The target is an ASCH domain-containing protein from the Terrabacteria group.

Target sequence: MSGVYERWRFGTDNDKLVKLVLNGDKRATTSLYDEYVTNNEKVPKVGDRSIILFDDGRDACLIENVEVIVTEFKNITEDLAFIEGEGDKSLAYYRDEHIRIFKSIDTNFCDESKVVFEVFKVVEKYDF

Starting nanobody, numbered sequentially along the chain: EVQLVESGGGLVQAGGSLRLSCVASGITIGSRAMAWYRQPPGNERDWVATIWGDSTQYADSVKGRFTVSRDNAKNTLYLQMNSLEPEDTATYYCWDIRNDIWGQGTLVTVSS

Every structure and binding effect described here was predicted by computer, and none was measured in a lab.

The first mutant was S55L+W95Y. The binder's S55, in CDR2, only grazed target N75, while W95, in CDR3, rested on target V66. The mutant was predicted to grip more tightly than the starting nanobody, and it became the working design. L55 packed against N75, Y95 made only glancing contacts, and the binder's framework residues Y37 and W47 gained contacts with target E67 and V46, respectively. The smaller ring may have let the framework settle closer, though either swap could have been responsible.

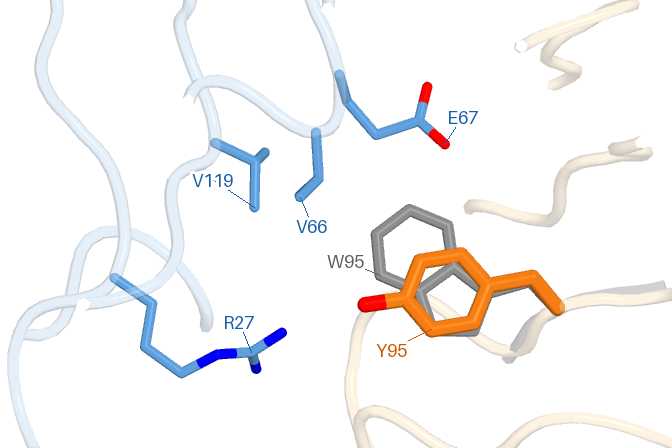
W95Y beside target R27, V66, E67 and V119, with the old side chain in gray, the new one in orange and target residues in blue. Only one of the repeated predictions is pictured each time, with dashes for its possible hydrogen bonds; the discussion ignores those that don't recur across predictions.

W52F+Q57A changed two CDR2 residues. W52 lay across target I69, T71 and L80 and hydrogen-bonded to the backbone of N75, while Q57 bonded to the backbone of target V68 and V70. Modelled binding deteriorated sharply. F52 covered the same patch and A57 touched I69, but neither side chain can form hydrogen bonds. Losing those bonds was a plausible cause, with the blame not yet divisible.

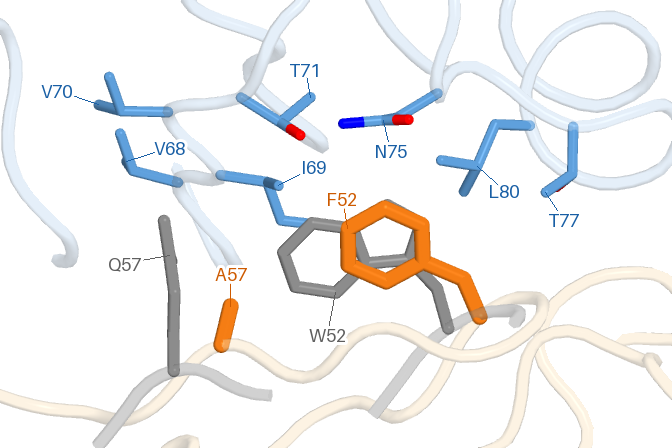
W52F+Q57A with target V68, I69, V70, T71, N75, T77 and L80.

Y95G+R98F+D100E fell entirely within CDR3. Y95 and D100 brushed target R27, whereas R98 bonded to R27 through its backbone, formed salt bridges with target E78 and D79, and leaned on F82 and I83. The computed verdict was strongly unfavorable. No reliable pose emerged, so there were no contacts to read, but removing a positive charge beside two acids was one likely cost.

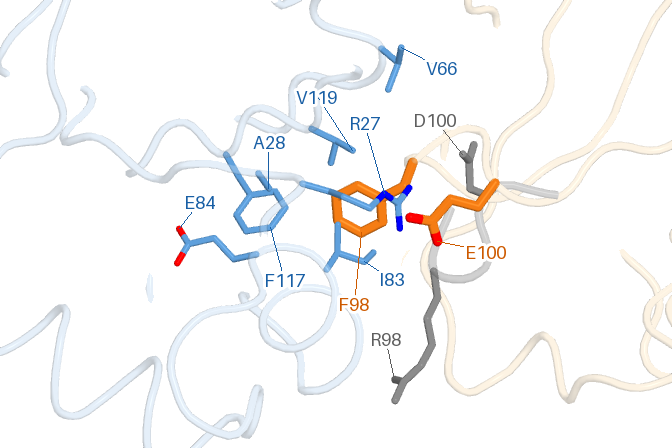
R98F+D100E, laid onto the earlier design's pose, near target R27, I83 and E84.

W52N+Q57V+R98M replaced the ring on target L80, the glutamine bonded to the target's backbone and the arginine paired with D79. This sequence was predicted to bind far more loosely. It too lacked a trustworthy pose. Asparagine covers much less surface than tryptophan, and methionine is long like arginine but uncharged, so several contacts may have failed together.

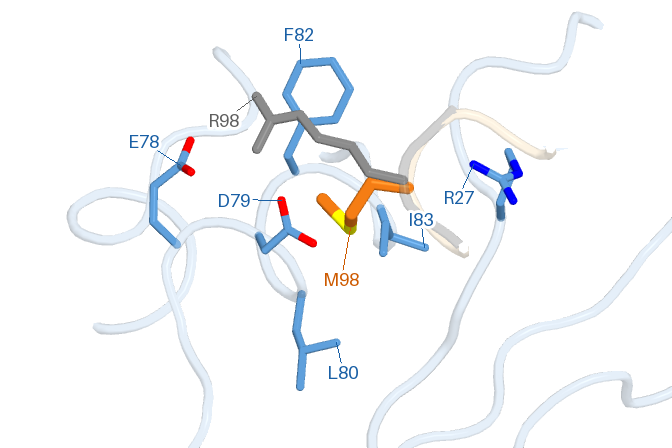
R98M, laid onto the earlier design's pose, near target E78, D79, F82 and I83.

In L55Q+I97L+D100E, the outgoing L55 packed on target N75. In CDR3, I97 touched target E67, I83 and V119 and bonded to R27 through its backbone, while D100 hardly reached R27. With these swaps, the binder was expected to grip more tightly, and it became the working design.

Q55 kept the packing on N75 and added a hydrogen bond, amide to amide. E100, one carbon longer than aspartate, formed a salt bridge with R27, and L97 kept the backbone bond and the I83 contact. Elsewhere, binder E44 paired with target K121, while R98 lost its bridge to E78. The new polar pairings probably helped, but no swap was isolated.

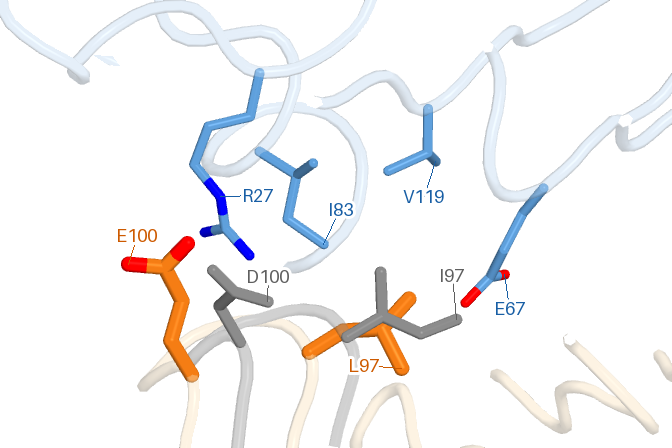
I97L+D100E with target R27, E67, I83 and V119.

R98K came next. The arginine now packed on target D79 and F82, formed a salt bridge with D79 and held R27 through its backbone. Predicted binding remained comparable, and the working design kept R98. Lysine reproduced all of those contacts, suggesting that a long, positively charged side chain mattered more than arginine's particular tip.

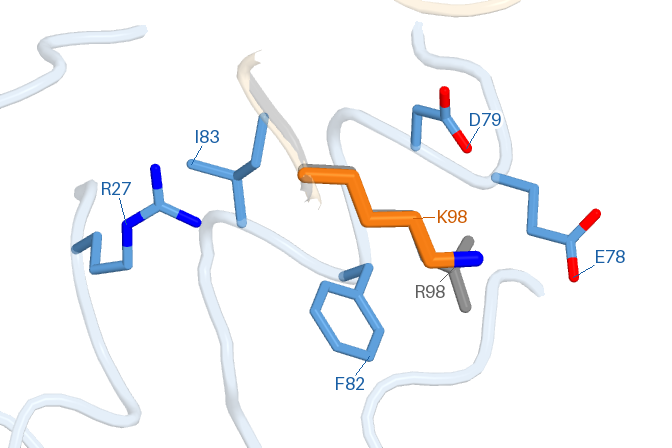
R98K with target R27, E78, D79, F82 and I83.

T50I+Q57R+R98H altered both CDR2 and CDR3. T50 hydrogen-bonded to target E67, Q57 touched I69 and bonded to the backbone of V70, and R98 paired with D79. The prediction was strongly unfavorable. I50 and R57 made packing contacts only, and the largely neutral H98 offered D79 a hydrogen bond in place of a salt bridge. The pairing of binder E44 with target K121 also vanished. Any of these losses could have contributed.

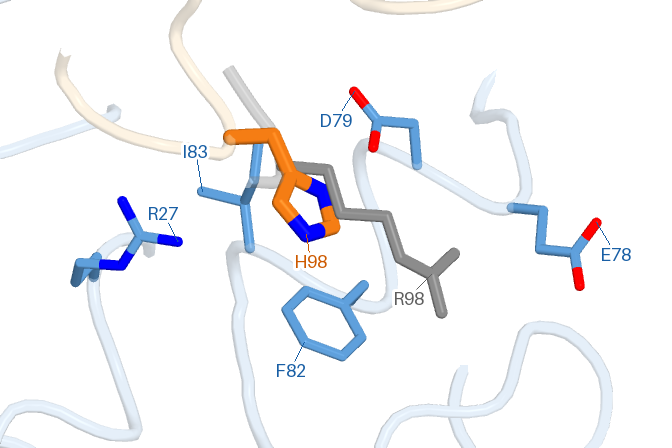
R98H with target R27, E78, D79, F82 and I83.

R32K+L97Y changed a CDR1 arginine that skimmed target D79 and the leucine resting on target I83. The mutant bound more loosely in the model. K32 gained a salt bridge with D79 and Y97 reached target E67 and V119, but binder Y37 lost its hold on E67 and binder A33 its packing on D79. The bulkier tyrosine may have displaced its neighbors, although the two swaps were not tested separately.

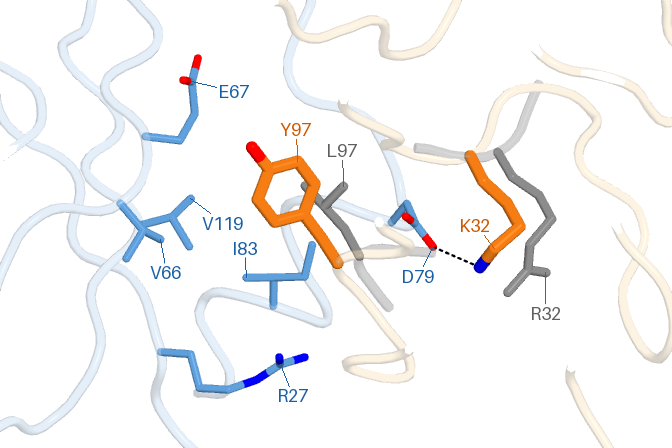
R32K+L97Y with target R27, E67, D79, I83 and V119.

W52Y revisited the tryptophan that covered target I69, T71, T77 and L80 and bonded to the backbone of N75. The binder was predicted to grip about as tightly as before, so W52 stayed. Tyrosine covered much the same surface and made a hydrogen bond of its own, to T71. This patch seemed to suit an aromatic ring with a polar group, which the earlier phenylalanine lacked.

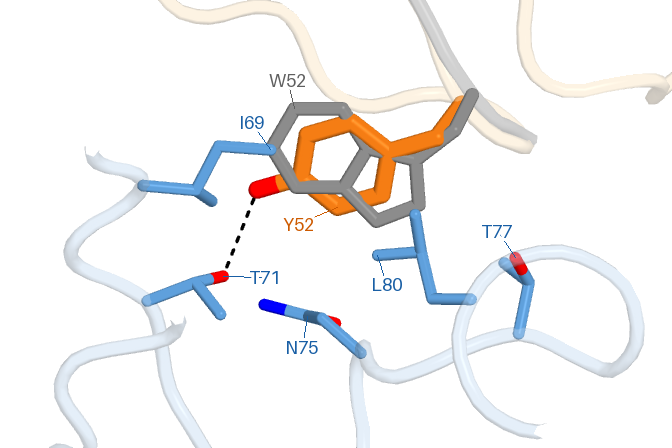
W52Y with target I69, T71, N75, T77 and L80.

Y95N replaced a tyrosine whose only contact was a light touch on target R27. Computed binding deteriorated greatly. The nanobody adopted a different pose, with N95 hydrogen-bonded to target R9. The ring may have been supporting CDR3 or the neighboring framework, a role that its sparse target contacts would not reveal.

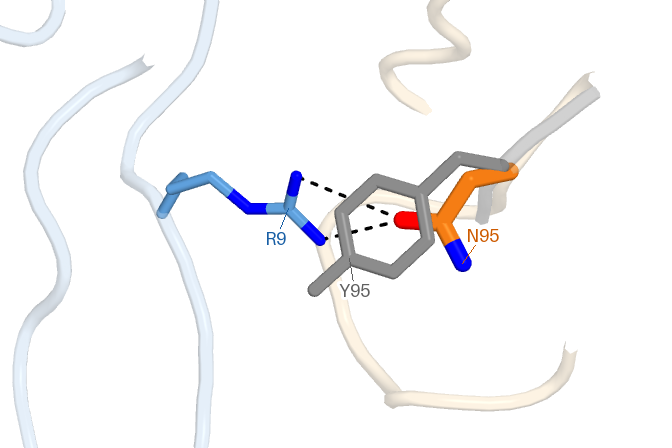
Y95N beside target R9, with the old binder laid onto the new pose.

T50F changed the CDR2 threonine that bonded to target E67 and packed on I69. The modelled effect was unfavorable. F50 packed on E67, I69 and L80, but the hydrogen bond was gone, as was the bridge from binder E44 to target K121. Extra nonpolar contact apparently did not make up for taking a bonding partner from the glutamate.

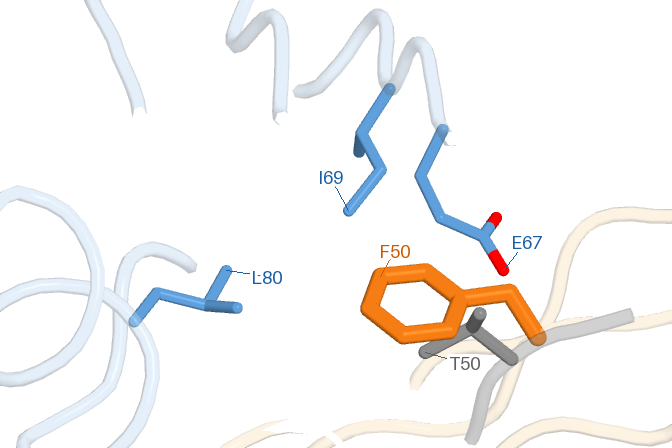
T50F with target E67, I69 and L80.

R98Y put an aromatic ring in place of the arginine that engaged target R27, D79 and F82. This sequence was predicted to bind much more loosely. Tyrosine still packed on D79 and F82, but lost both the salt bridge and the backbone bond to R27. As a lone swap, set beside the tolerated lysine, it suggested that the site needed a flexible, positive side chain.

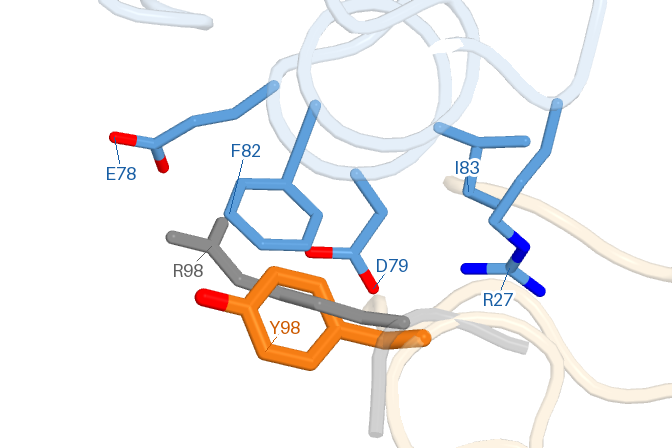
R98Y with target R27, E78, D79, F82 and I83.

Q57A was then tried alone, removing the glutamine that touched target I69 and bonded to the backbone of V70. The binder was expected to grip more tightly, and this became the working design. Alanine kept the I69 contact, and binder W47 now packed there too. Trimming the side chain perhaps allowed a closer fit that outweighed the lost bond. It also pointed to W52F as the likelier problem in W52F+Q57A, although that mutant had a different background.

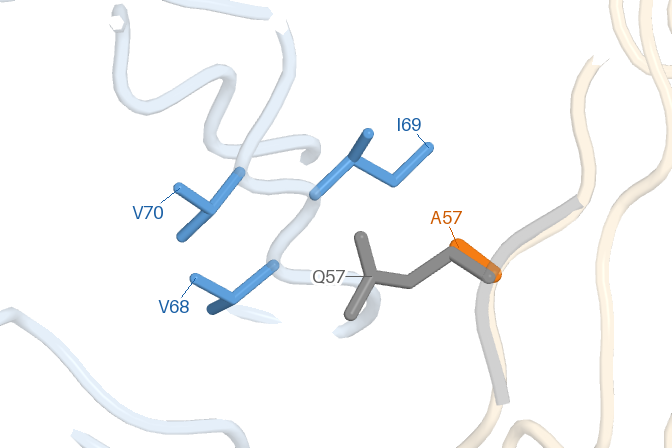
Q57A with target V68, I69 and V70.

R32Q+R98W replaced two arginines, one at the fringe of target D79 and one salt-bridged to it. Predicted binding fell steeply. Q32 remained marginal, while W98 packed on D79 and F82 without the salt bridge or the backbone bond to target R27. The resemblance to R98Y made the tryptophan the main suspect.

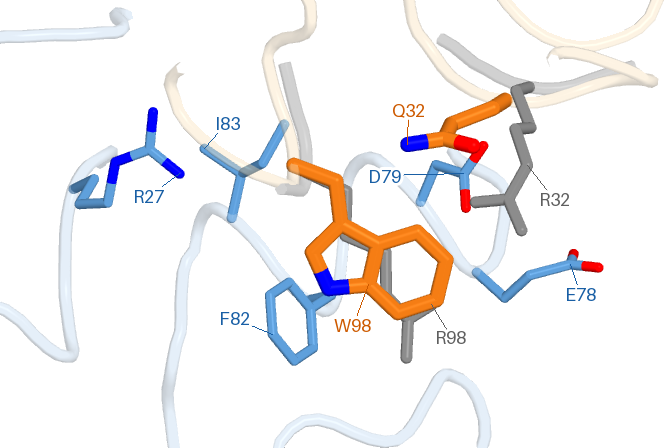
R32Q+R98W with target R27, E78, D79, F82 and I83.

Y95F removed the hydroxyl from a tyrosine that by now hydrogen-bonded to target R27. The computed effect was neutral, and Y95 was retained. Phenylalanine only brushed R27, so that bond seemed dispensable. Together with Y95N, this implied that the ring was the useful part.

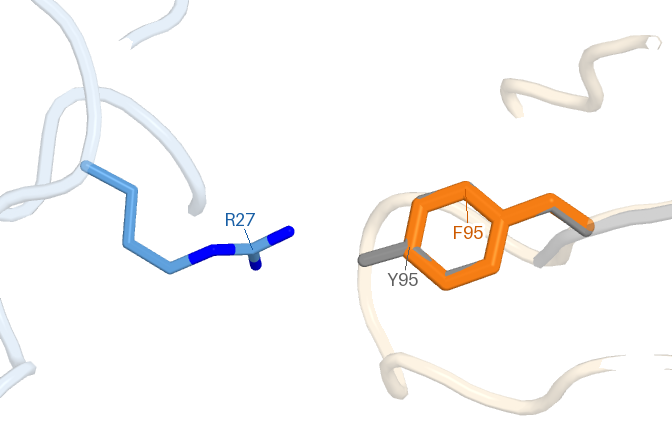
Y95F beside target R27.

T50P+W52S+E100D touched the threonine bonded to target E67, the tryptophan over I69 and L80, and the glutamate paired with R27. The mutant was predicted to bind far more loosely. No dependable pose was found. Proline can distort a strand, serine leaves little to pack with and aspartate has a shorter reach, so each swap was a possible cause.

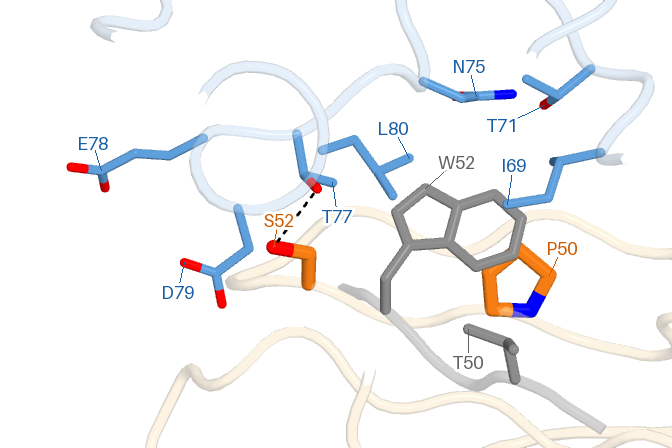
T50P+W52S with target I69, T71, N75, T77 and L80.

A57G+L97I+E100D changed residues that contacted target I69, I83 and R27, respectively. With these swaps, the binder was expected to grip much more weakly. G57 had no stable contact and D100 lost the salt bridge to R27, while I97 still packed on I83. The bridge from binder E44 to target K121 disappeared too. Shortening the side chains at 57 and 100 probably hurt, though their shares could not be separated.

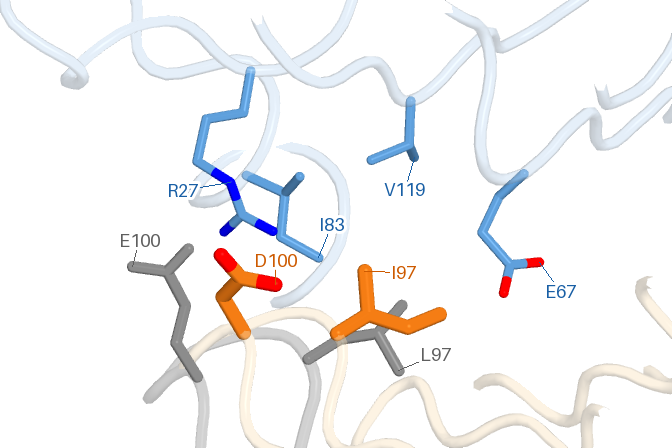
L97I+E100D with target R27, E67, I83 and V119.

R32E+Q55N+R98H replaced the two arginines near target D79 and the glutamine bonded to target N75. Modelled binding deteriorated severely. The pose was too uncertain to interpret, but placing an acid near D79 while removing its positive partner could well have made that region repulsive.

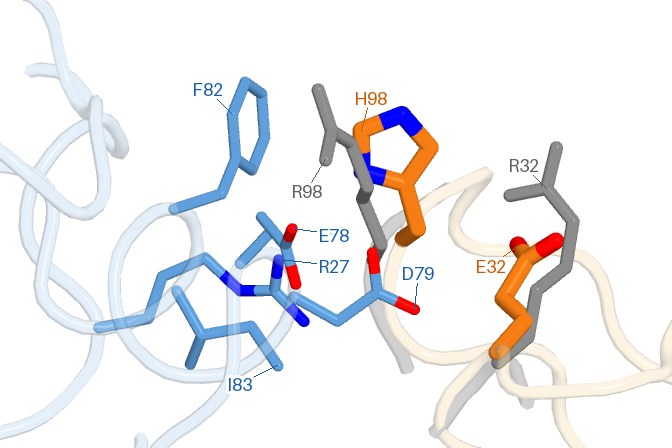
R32E+R98H, laid onto the earlier design's pose, near target E78, D79 and F82.

W52S+L97G+E100Q changed the ring on target L80, the leucine on I83 and the acid paired with R27. The prediction was strongly unfavorable. Again there was no credible pose. Stripping away two hydrophobic side chains and a charge presumably left too little to hold the binder in place.

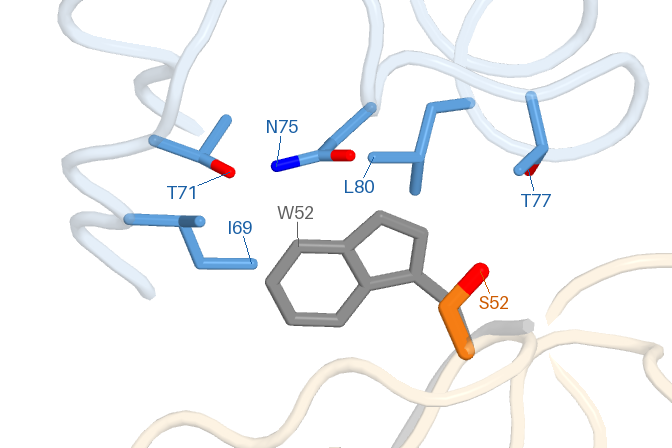
W52S, laid onto the earlier design's pose, near target I69, T71, N75, T77 and L80.

The best design overall was the working design reached with Q57A. It carried S55Q+Q57A+W95Y+I97L+D100E relative to the start, had a confidently modelled interface and was predicted to bind far better than the original nanobody.

Final sequence: EVQLVESGGGLVQAGGSLRLSCVASGITIGSRAMAWYRQPPGNERDWVATIWGDQTAYADSVKGRFTVSRDNAKNTLYLQMNSLEPEDTATYYCYDLRNEIWGQGTLVTVSS

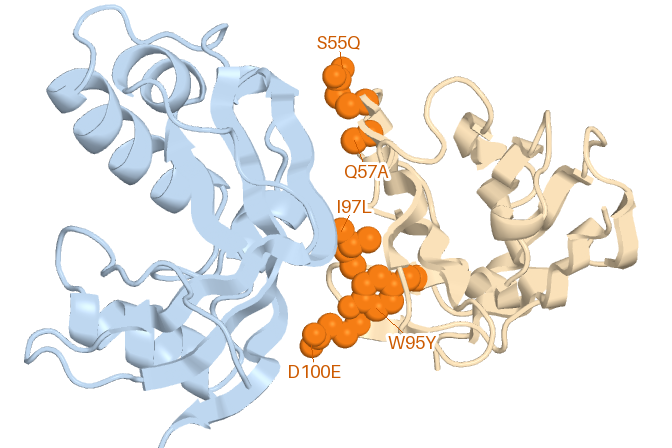
The final complex, with the target in pale blue, the binder in pale orange and the side chains that differ from the start as orange spheres.

Against this target, the predictions favored matched charges in CDR3. Binder position 98 needed arginine or lysine facing target D79 and F82. Glutamate at 100 reached target R27 where aspartate fell short, and leucine at 97 sat on target I83, though support for both came from combined swaps. Position 95 did best with tyrosine or phenylalanine, despite touching little.

In CDR2, the models favored tryptophan or tyrosine at 52 over target I69, T71, T77 and L80, threonine at 50 to bond with E67, and a small alanine at 57 against I69. Glutamine at 55 suited target N75, again as part of a combined change. The binder's framework also carried the interface, with Y37 and W47 on target E67 and E44 paired with K121.

The predictions argued against an uncharged residue at 98, a nonpolar one at 50, and losing the ring at 52 or 95. Added bulk repeatedly made new contacts while predicted binding fell, so the favored designs were those that kept the key polar pairings and fitted closely around them.